Side-chain preferences of a nanobody against a Clostridium YopX family protein

A phenylalanine projects from a loop of the target, a YopX family protein from Clostridium, and several side chains of the starting nanobody gather around it. Nearby strands offer a mixture of aromatic, aliphatic and charged groups. All structures and binding effects described here come from computation, and none has been measured.

Target sequence: MSRFKFRIWDNANLKMYNKAIVGNFPETVPMVLIEGNWLHIEPKLCEVMQCTGIKDINKQFIYEGDICEVTYCNFDGKPYDNSLIREVKWKSSSYRLCENYCGTELSSSLTTKDIFSVKVIGNIYEGIKDEFYKSVSKC

Starting nanobody: QVQLVESGGGLVQPGGSLRLSCAASRSSLDVLLMGWYRQAPGKERESVASHMGYDLTDYADSVKGRFTISRDNAKNTVYLQMNSLKPEDTAVYYCTTKDFDRDERSWGQGTQVTVSS

Predicted structure:
């Protein structure tokens, strides 16, 4: 069940853990695998990101907090020539592709049929590594 | 349901300019795709221009370089600047939107653009 996969960002050590589980008793209990051992991380010291269950164009699972290059279709079902850069968020009881521009946020469902393609290009904690995308600032 | 209010149509001479505007009634910022279609007498409705997100645009080949679509996202308003108008641009111009979450398309009432000597 791909939706029960997690990754955890450790705010204290600035490190992403891709081998993670989340328990729920007595409270949310995030755990990461370190040197063969499952260790608790204090919930206030980390950020838990759930897998959406959806794969990008490269067959990689999309997670909360991912930054994606998104190509949408126009009214005629044809892809636009350029793409949008959007963050994956849990919002309005769904996973959404969100873009904030000058204090205004626009979003679409991650599963809308009007998406031609989605490509994960980074995440909000580790940033975007490709210099091509880093040059796009509108405010 | 989104309501669309169009304005800016009229009569203009060849080579002239007009600016159409279309305001969406919802204050929601989730209206992602807005655009313009047109229908000339005896013809089917055709796409003219579309605007997605903050800066994605697309144009029919017949209007590229002459028409510019823009959007004020704070007001949910799209504009069509029409320059170098030709008689073949004479049509009723319709504003349209698509709500991706509900898969719903909405249309304005249309505004007449007439290009003639």
């Amino acid at each position: 069940m791909s939706r029960f996969k997690f990754r955890i960002w450790d705010n204290a050590n600035l490190k992403m853990y891709n081998k993670a589980i989340v328990g729920n008793f007595p409270e949310t209990v995030p755990m990461v695998l370190i040197e063969g051992n499952w260790l608790h991380i204090e919930p206030k010291l980390c950020e838990v990101m759930q897998c959406t269950g959806i794969k990008d164009i490269n067959k990689q699972f999309i997670y909360e907090g991912d930054i994606c290059e998104v190509t949408y279709c126009n009214f005629d079902g044809k892809p636009y020539d350029n793409s949008l850069i959007r963050e994956v968020k849990w919002k309005s009881s769904s996973y959404r592709l969100c873009e904030n521009y000058c204090g205004t946020e626009l979003s679409s469902s991650l599963t809308t049929k009007d998406i031609f393609s989605v490509k994960v290009i980074g995440n909000i904690y580790e940033g975007i590594k490709d210099e091509f995308y880093k040059s796009v600032s509108k405010c | 349901q989104v309501q669309l209010v169009e304005s800016g149509g009229g009569l203009v001479q060849p080579g002239g300019s007009l600016r159409l505007s279309c305001a969406a009634s919802r204050s929601s910022l989730d209206v992602l795709l807005m655009g313009w279609y047109r229908q000339a007498p005896g013809k089917e409705r055709e796409s003219v221009a579309s605007h997605m997100g903050y800066d994605l645009t697309d144009y029919a080949d017949s209007v590229k370089g002459r028409f510019t679509i823009s959007r004020d996202n704070a007001k949910n308003t799209v504009y069509l600047q029409m320059n170098s108008l030709k008689p073949e641009d004479t049509a009723v111009y319709y504003c349209t939107t698509k709500d991706f979450d509900r898969d719903e398309r909405s249309w304005g009432q249309g505004t007449q653009v007439t290009v003639s000597s």

Numbering runs sequentially along each chain and follows no antibody scheme. Each round changes the running best, initially the starting nanobody, and is compared with it.

1. D30H replaces a CDR1 aspartate that hydrogen bonds to target S107. The calculation finds essentially no difference, and the running best stands. The histidine only grazes target R96 and S107, which suggests that the original hydrogen bond contributes little.

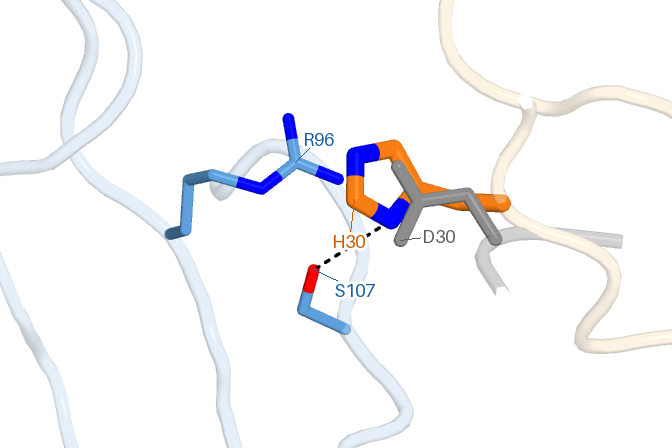
D30H near target R96 and S107, with the old side chain in gray, the new one in orange and target residues in blue. Dashes in these pictures mark polar contacts in a single prediction; only those that persist from model to model count as bonds in the text.

2. D30E lengthens the same aspartate, while D101Y replaces a CDR3 aspartate that forms a salt bridge with target R96 and hydrogen bonds to the target's S109 backbone. The pair is computed to be unfavorable and is dropped. E30 keeps the S107 bond and gains salt bridges to target K91 and R96, whereas the new tyrosine merely rests against target S92 and R96. Losing the polar contacts of D101 may outweigh these gains, though the changes are not separated.

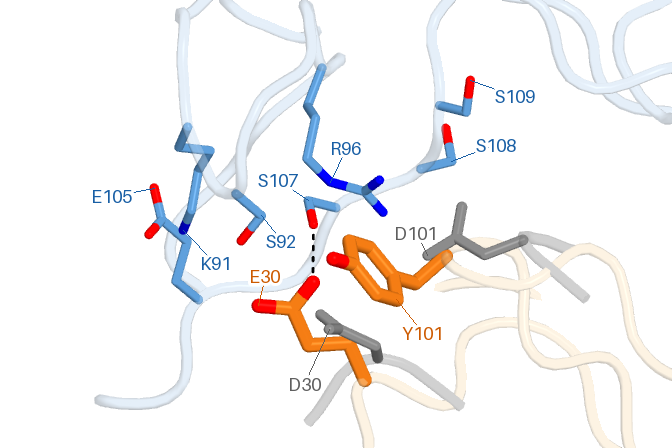
D30E and D101Y with target K91, S92, R96, S107 and S109.

3. L32V shortens a CDR1 leucine lying against target L106, S107 and S108, and R105S removes a CDR3 arginine from beside target F75. This variant is predicted to bind more weakly and is set aside. Neither smaller residue keeps a stable contact with the target, so lost packing at either position could be responsible.

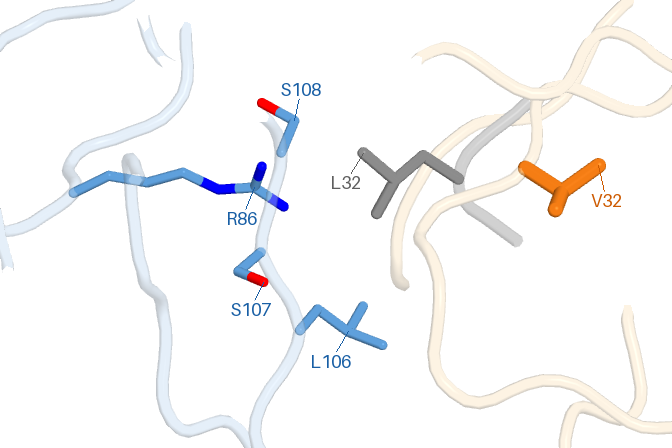
L32V beside target L106, S107 and S108.

4. D55A removes a CDR2 salt bridge to target K138, and R105G removes the side chain that meets target F75. The calculation disfavors the combination, leaving the running best unchanged. Both new residues lose steady contact with the target. The cost may lie in the missing charge pair, the missing packing or the added flexibility of glycine.

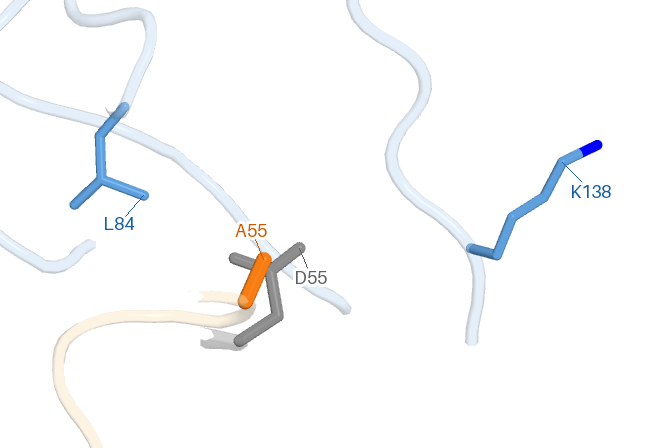
D55A with target L84 and K138.

5. L56Y alters a CDR2 leucine nestled against target Y80, N82 and L84. The design is predicted to bind worse and is not kept. Tyrosine still meets Y80 and N82 but loses L84, suggesting that a branched aliphatic group fits this surface better than a long, flat ring.

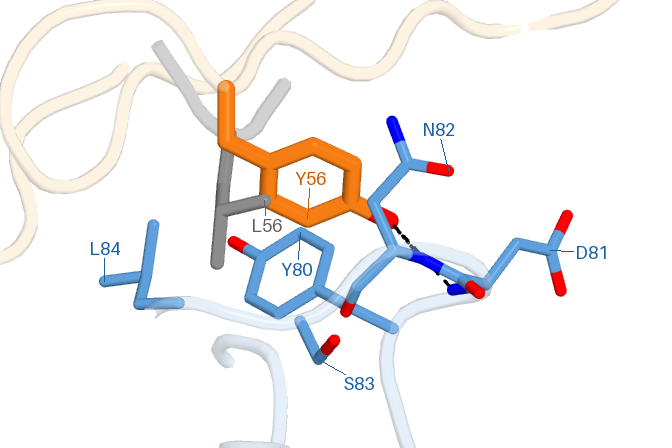
L56Y among target Y80, N82 and L84.

6. Y54F takes the hydroxyl from a CDR2 tyrosine that rests on target E99 and Y101. D101R reverses the charge that pairs with target R96. Together they are computed to be unfavorable, and neither is retained. F54 extends its contacts to target N100 and L106, but R101 hardly reaches R96 and loses the bond to the target's S109 backbone. Putting a positive charge near an arginine is a plausible cause, although it is not tested alone.

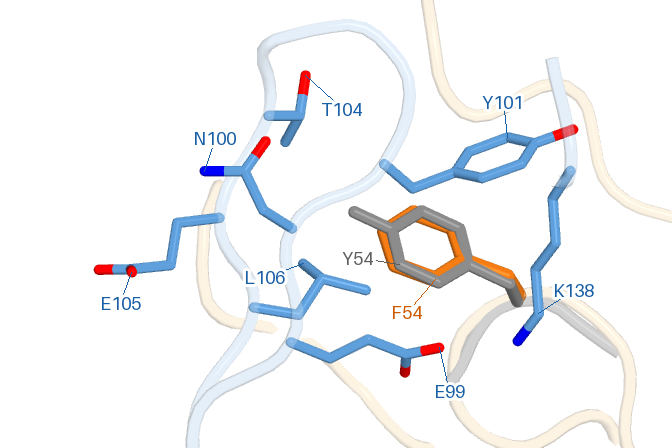
Y54F with target E99, N100, Y101 and L106.

7. Y54P exchanges the tyrosine resting on target E99 and Y101 for proline. The variant is predicted to bind more tightly and becomes the running best. Proline keeps both neighbors and adds target L84 and L106, while binder L32 gives up contacts along the target's L106 strand. A compact ring probably settles more closely into this patch, and it may also stiffen CDR2.

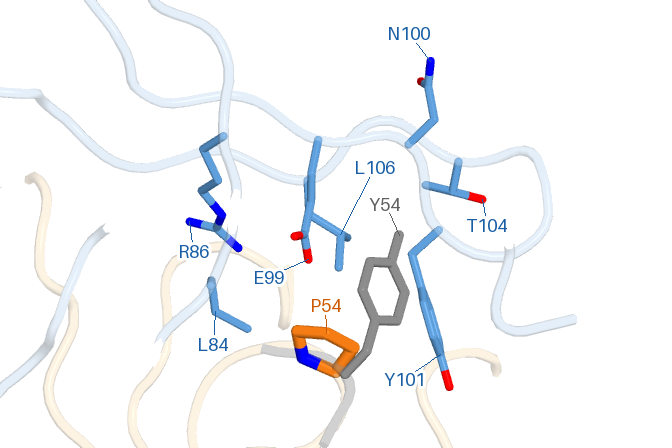
Y54P with target L84, E99, Y101 and L106.

8. L33M changes a CDR1 leucine touching target N74, F75 and Y80, and M52Y changes a CDR2 methionine lying on target Y72 and Y80. The calculation favors the pair, and both are carried forward. M33 stays against N74 and F75. Y52 keeps the aromatic neighbors of the methionine, reaches target L84 and R86, and hydrogen bonds to R86. These additions make the tyrosine a likely contributor, but the gain can be assigned only to the pair.

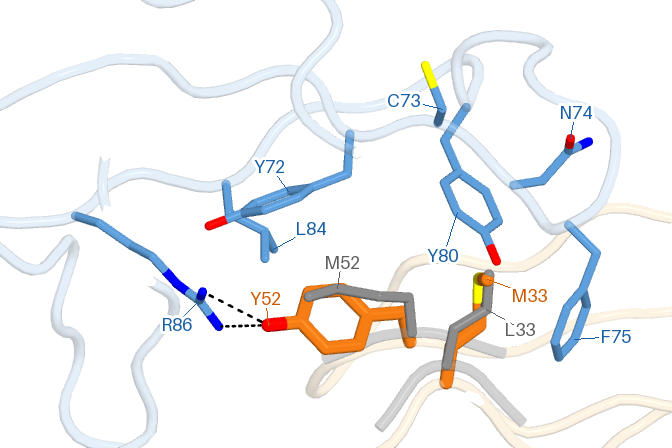
M52Y and L33M with target Y72, N74, F75, Y80, L84 and R86.

9. S50I replaces a CDR2 serine that sits against target F75 and hydrogen bonds to target Y80. The change is computed to be strongly unfavorable and is discarded. No reliable bound arrangement emerges, so the new contacts are unknown. Isoleucine lacks the hydroxyl and may simply be too bulky for the space beside F75.

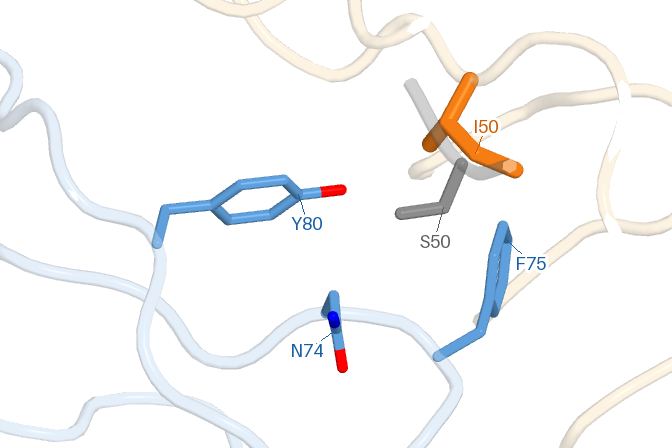
S50I near target N74, F75 and Y80.

10. L32I changes a leucine that by now has no lasting target contact, and R105Q changes the arginine against target F75. Binding is predicted to be weaker, so the running best remains. I32 likewise stays clear of the target, and Q105 still meets F75. The contacts do not explain the loss.

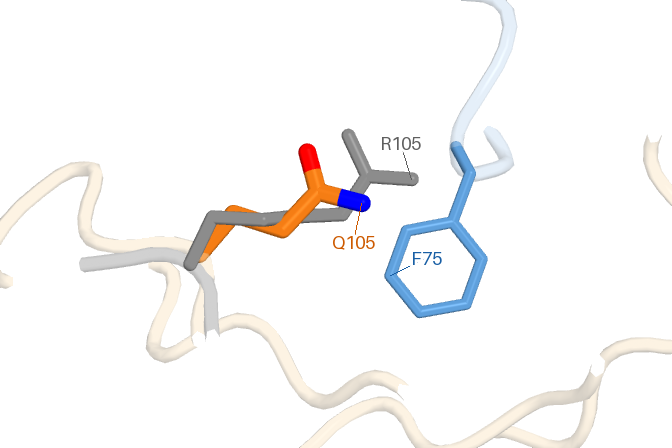
R105Q beside target F75.

11. G35S adds a side chain to a CDR1 glycine that just brushes target F75, while P54F enlarges the proline on target L84, E99 and Y101. The result is predicted to bind much worse and is abandoned. S35 now presses on F75, and binder S50 loses its own contact with that ring. F54 trades target L84 for L106. Crowding around F75 and a poorer fit at position 54 are both possible reasons.

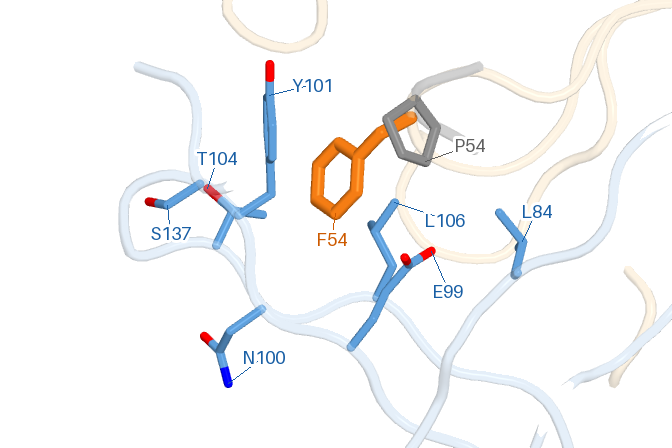
P54F with target L84, E99, Y101 and L106.

12. F100R replaces a CDR3 phenylalanine packed against target Y72, T112 and D114. The calculation disfavors it, and phenylalanine stays. Arginine gains a salt bridge to D114 and hydrogen bonds involving target C73 and T112, but binder Y52 loses packing on target L84 and R86. The new polar contacts apparently do not repay the loss of aromatic fit and the cost of taking a charge out of water.

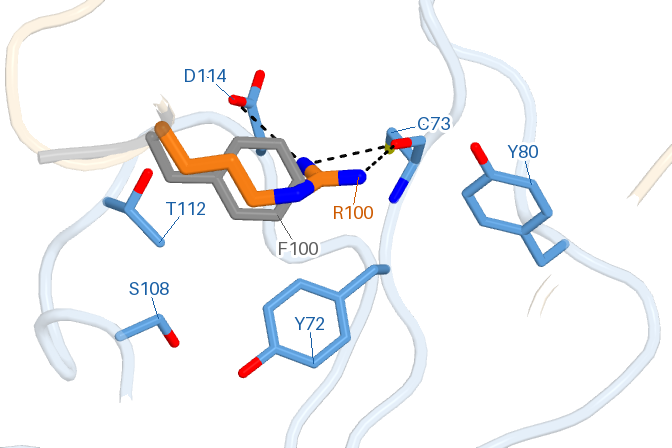
F100R with target Y72, C73, T112 and D114.

13. P54H substitutes histidine for the proline on target L84, E99 and Y101. It is predicted to bind better and becomes the running best. Histidine preserves that packing and adds hydrogen bonds to target E99 and S137. Its small polar ring seems to suit a patch that is partly hydrophobic and partly polar, keeping the L84 contact that tyrosine and phenylalanine miss.

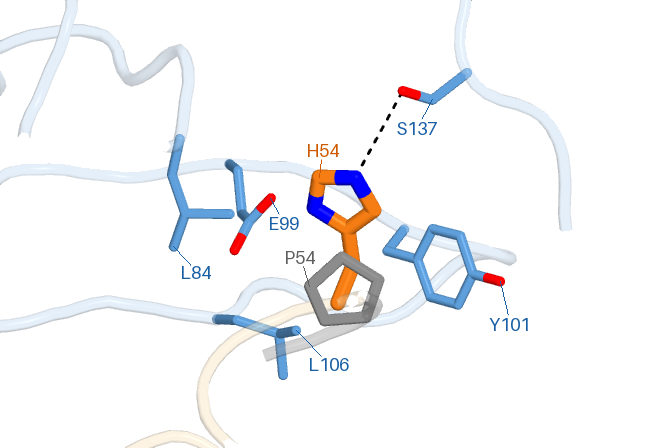
P54H with target L84, E99, Y101 and S137.

14. G53L introduces a side chain at a CDR2 glycine that lightly skims target L84, R86, E99 and L106. The change is computed to be unfavorable and is not adopted. Leucine makes only glancing contact with L84 and L106, while neighboring binder Y52 loses its packing and hydrogen bond with R86. Glycine probably provides the room or backbone shape that positions the tyrosine.

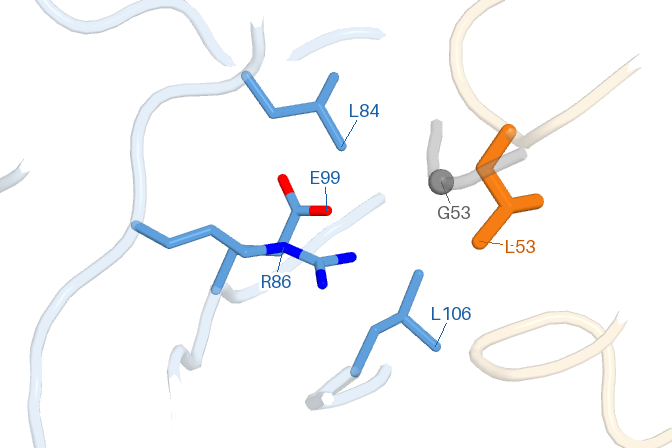
G53L near target L84, R86, E99 and L106.

15. Y52N shrinks the tyrosine that spans target Y72, Y80, L84 and R86 and hydrogen bonds to R86 and the target's S107 backbone. D101S removes the acid linked to target R96 and S109. This design is predicted to bind far more weakly and is dropped. N52 retains only Y80, S101 loses steady contact, and the nanobody shifts, breaking the bond from its H54 to target E99. Weakening two anchors at once likely unsettles the interface, though their shares are unknown.

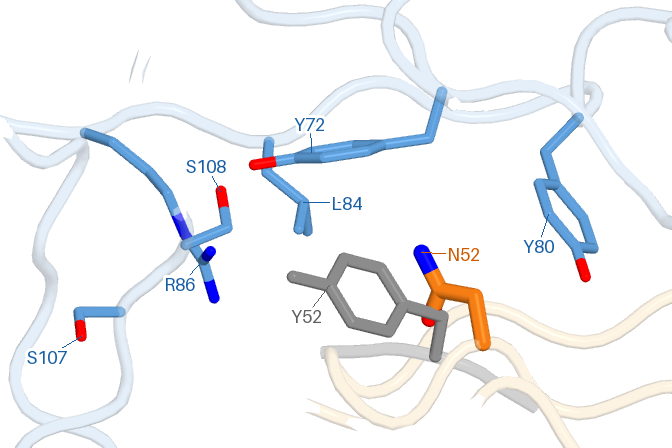
Y52N with target Y72, Y80, L84, R86 and S107.

16. G53L, at the glycine skimming target L84, R86, E99 and L106, is combined with R105Q, at the arginine against target F75. The calculation strongly disfavors the pair, and the running best holds. L53 now packs against L84, but binder Y52 loses that contact and its hydrogen bond to R86. Q105 remains on F75. Disturbance of Y52 again seems likely, though the contacts do not clearly explain the larger loss.

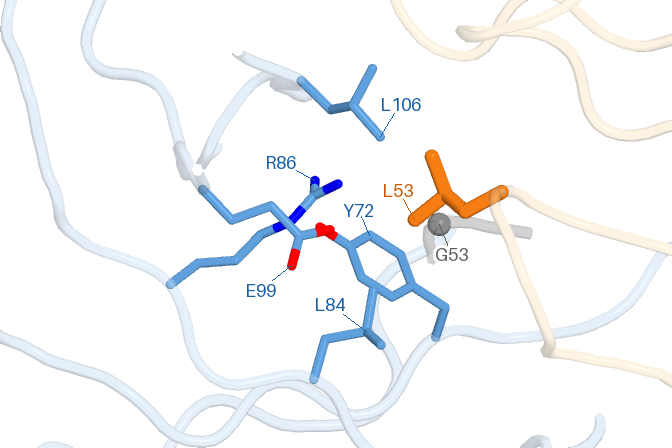
G53L with target Y72, L84, R86, E99 and L106.

17. R105Q alone replaces the arginine against target F75. Predicted binding is about the same, and the arginine is kept. Glutamine preserves the contact, so reach appears to matter more than charge here. This points tentatively to L32I in round 10 and G53L in round 16 as the main liabilities.

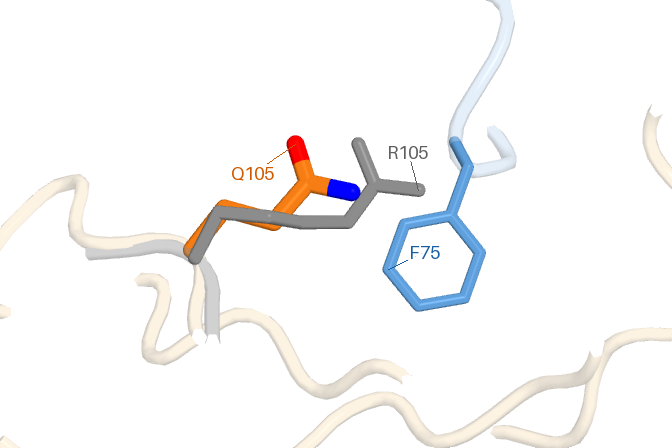
R105Q next to target F75.

The best design overall is that of round 13. It carries L33M, M52Y and Y54H and is predicted to bind far better than the starting nanobody.

Final nanobody: QVQLVESGGGLVQPGGSLRLSCAASRSSLDVLMMGWYRQAPGKERESVASHYGHDLTDYADSVKGRFTISRDNAKNTVYLQMNSLKPEDTAVYYCTTKDFDRDERSWGQGTQVTVSS

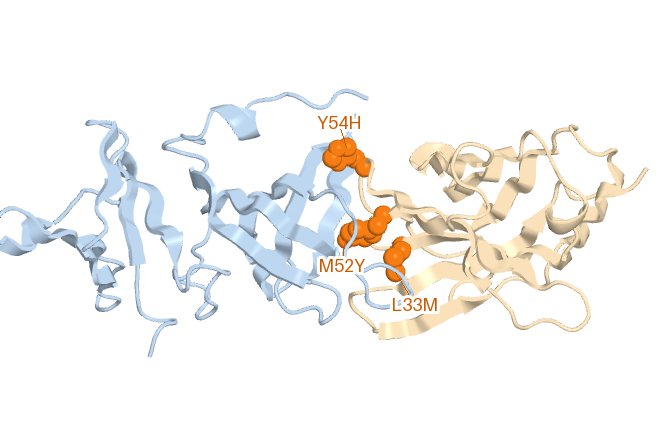
The final complex, with the target in pale blue, the binder in pale orange and side chains that differ from the start as orange spheres.

The predictions favor a close but uncrowded fit around target F75, which binder M33, Y37, S50, T96, K98 and R105 surround. Position 50 is best left small and polar, while position 105 accepts arginine or glutamine. Along target Y72, Y80, L84 and R86, they favor tyrosine at binder position 52, glycine at 53 and leucine at 56. Position 54 does best with a compact ring that meets target L84 and can hydrogen bond to target E99 and S137. In CDR3, the preferred residues are phenylalanine at 100, against target Y72, and aspartate at 101, facing target R96, although the evidence for the aspartate comes only from paired changes. The calculations argue against added bulk at positions 50, 53 and 56, and against giving up well-fitted packing merely to gain a salt bridge.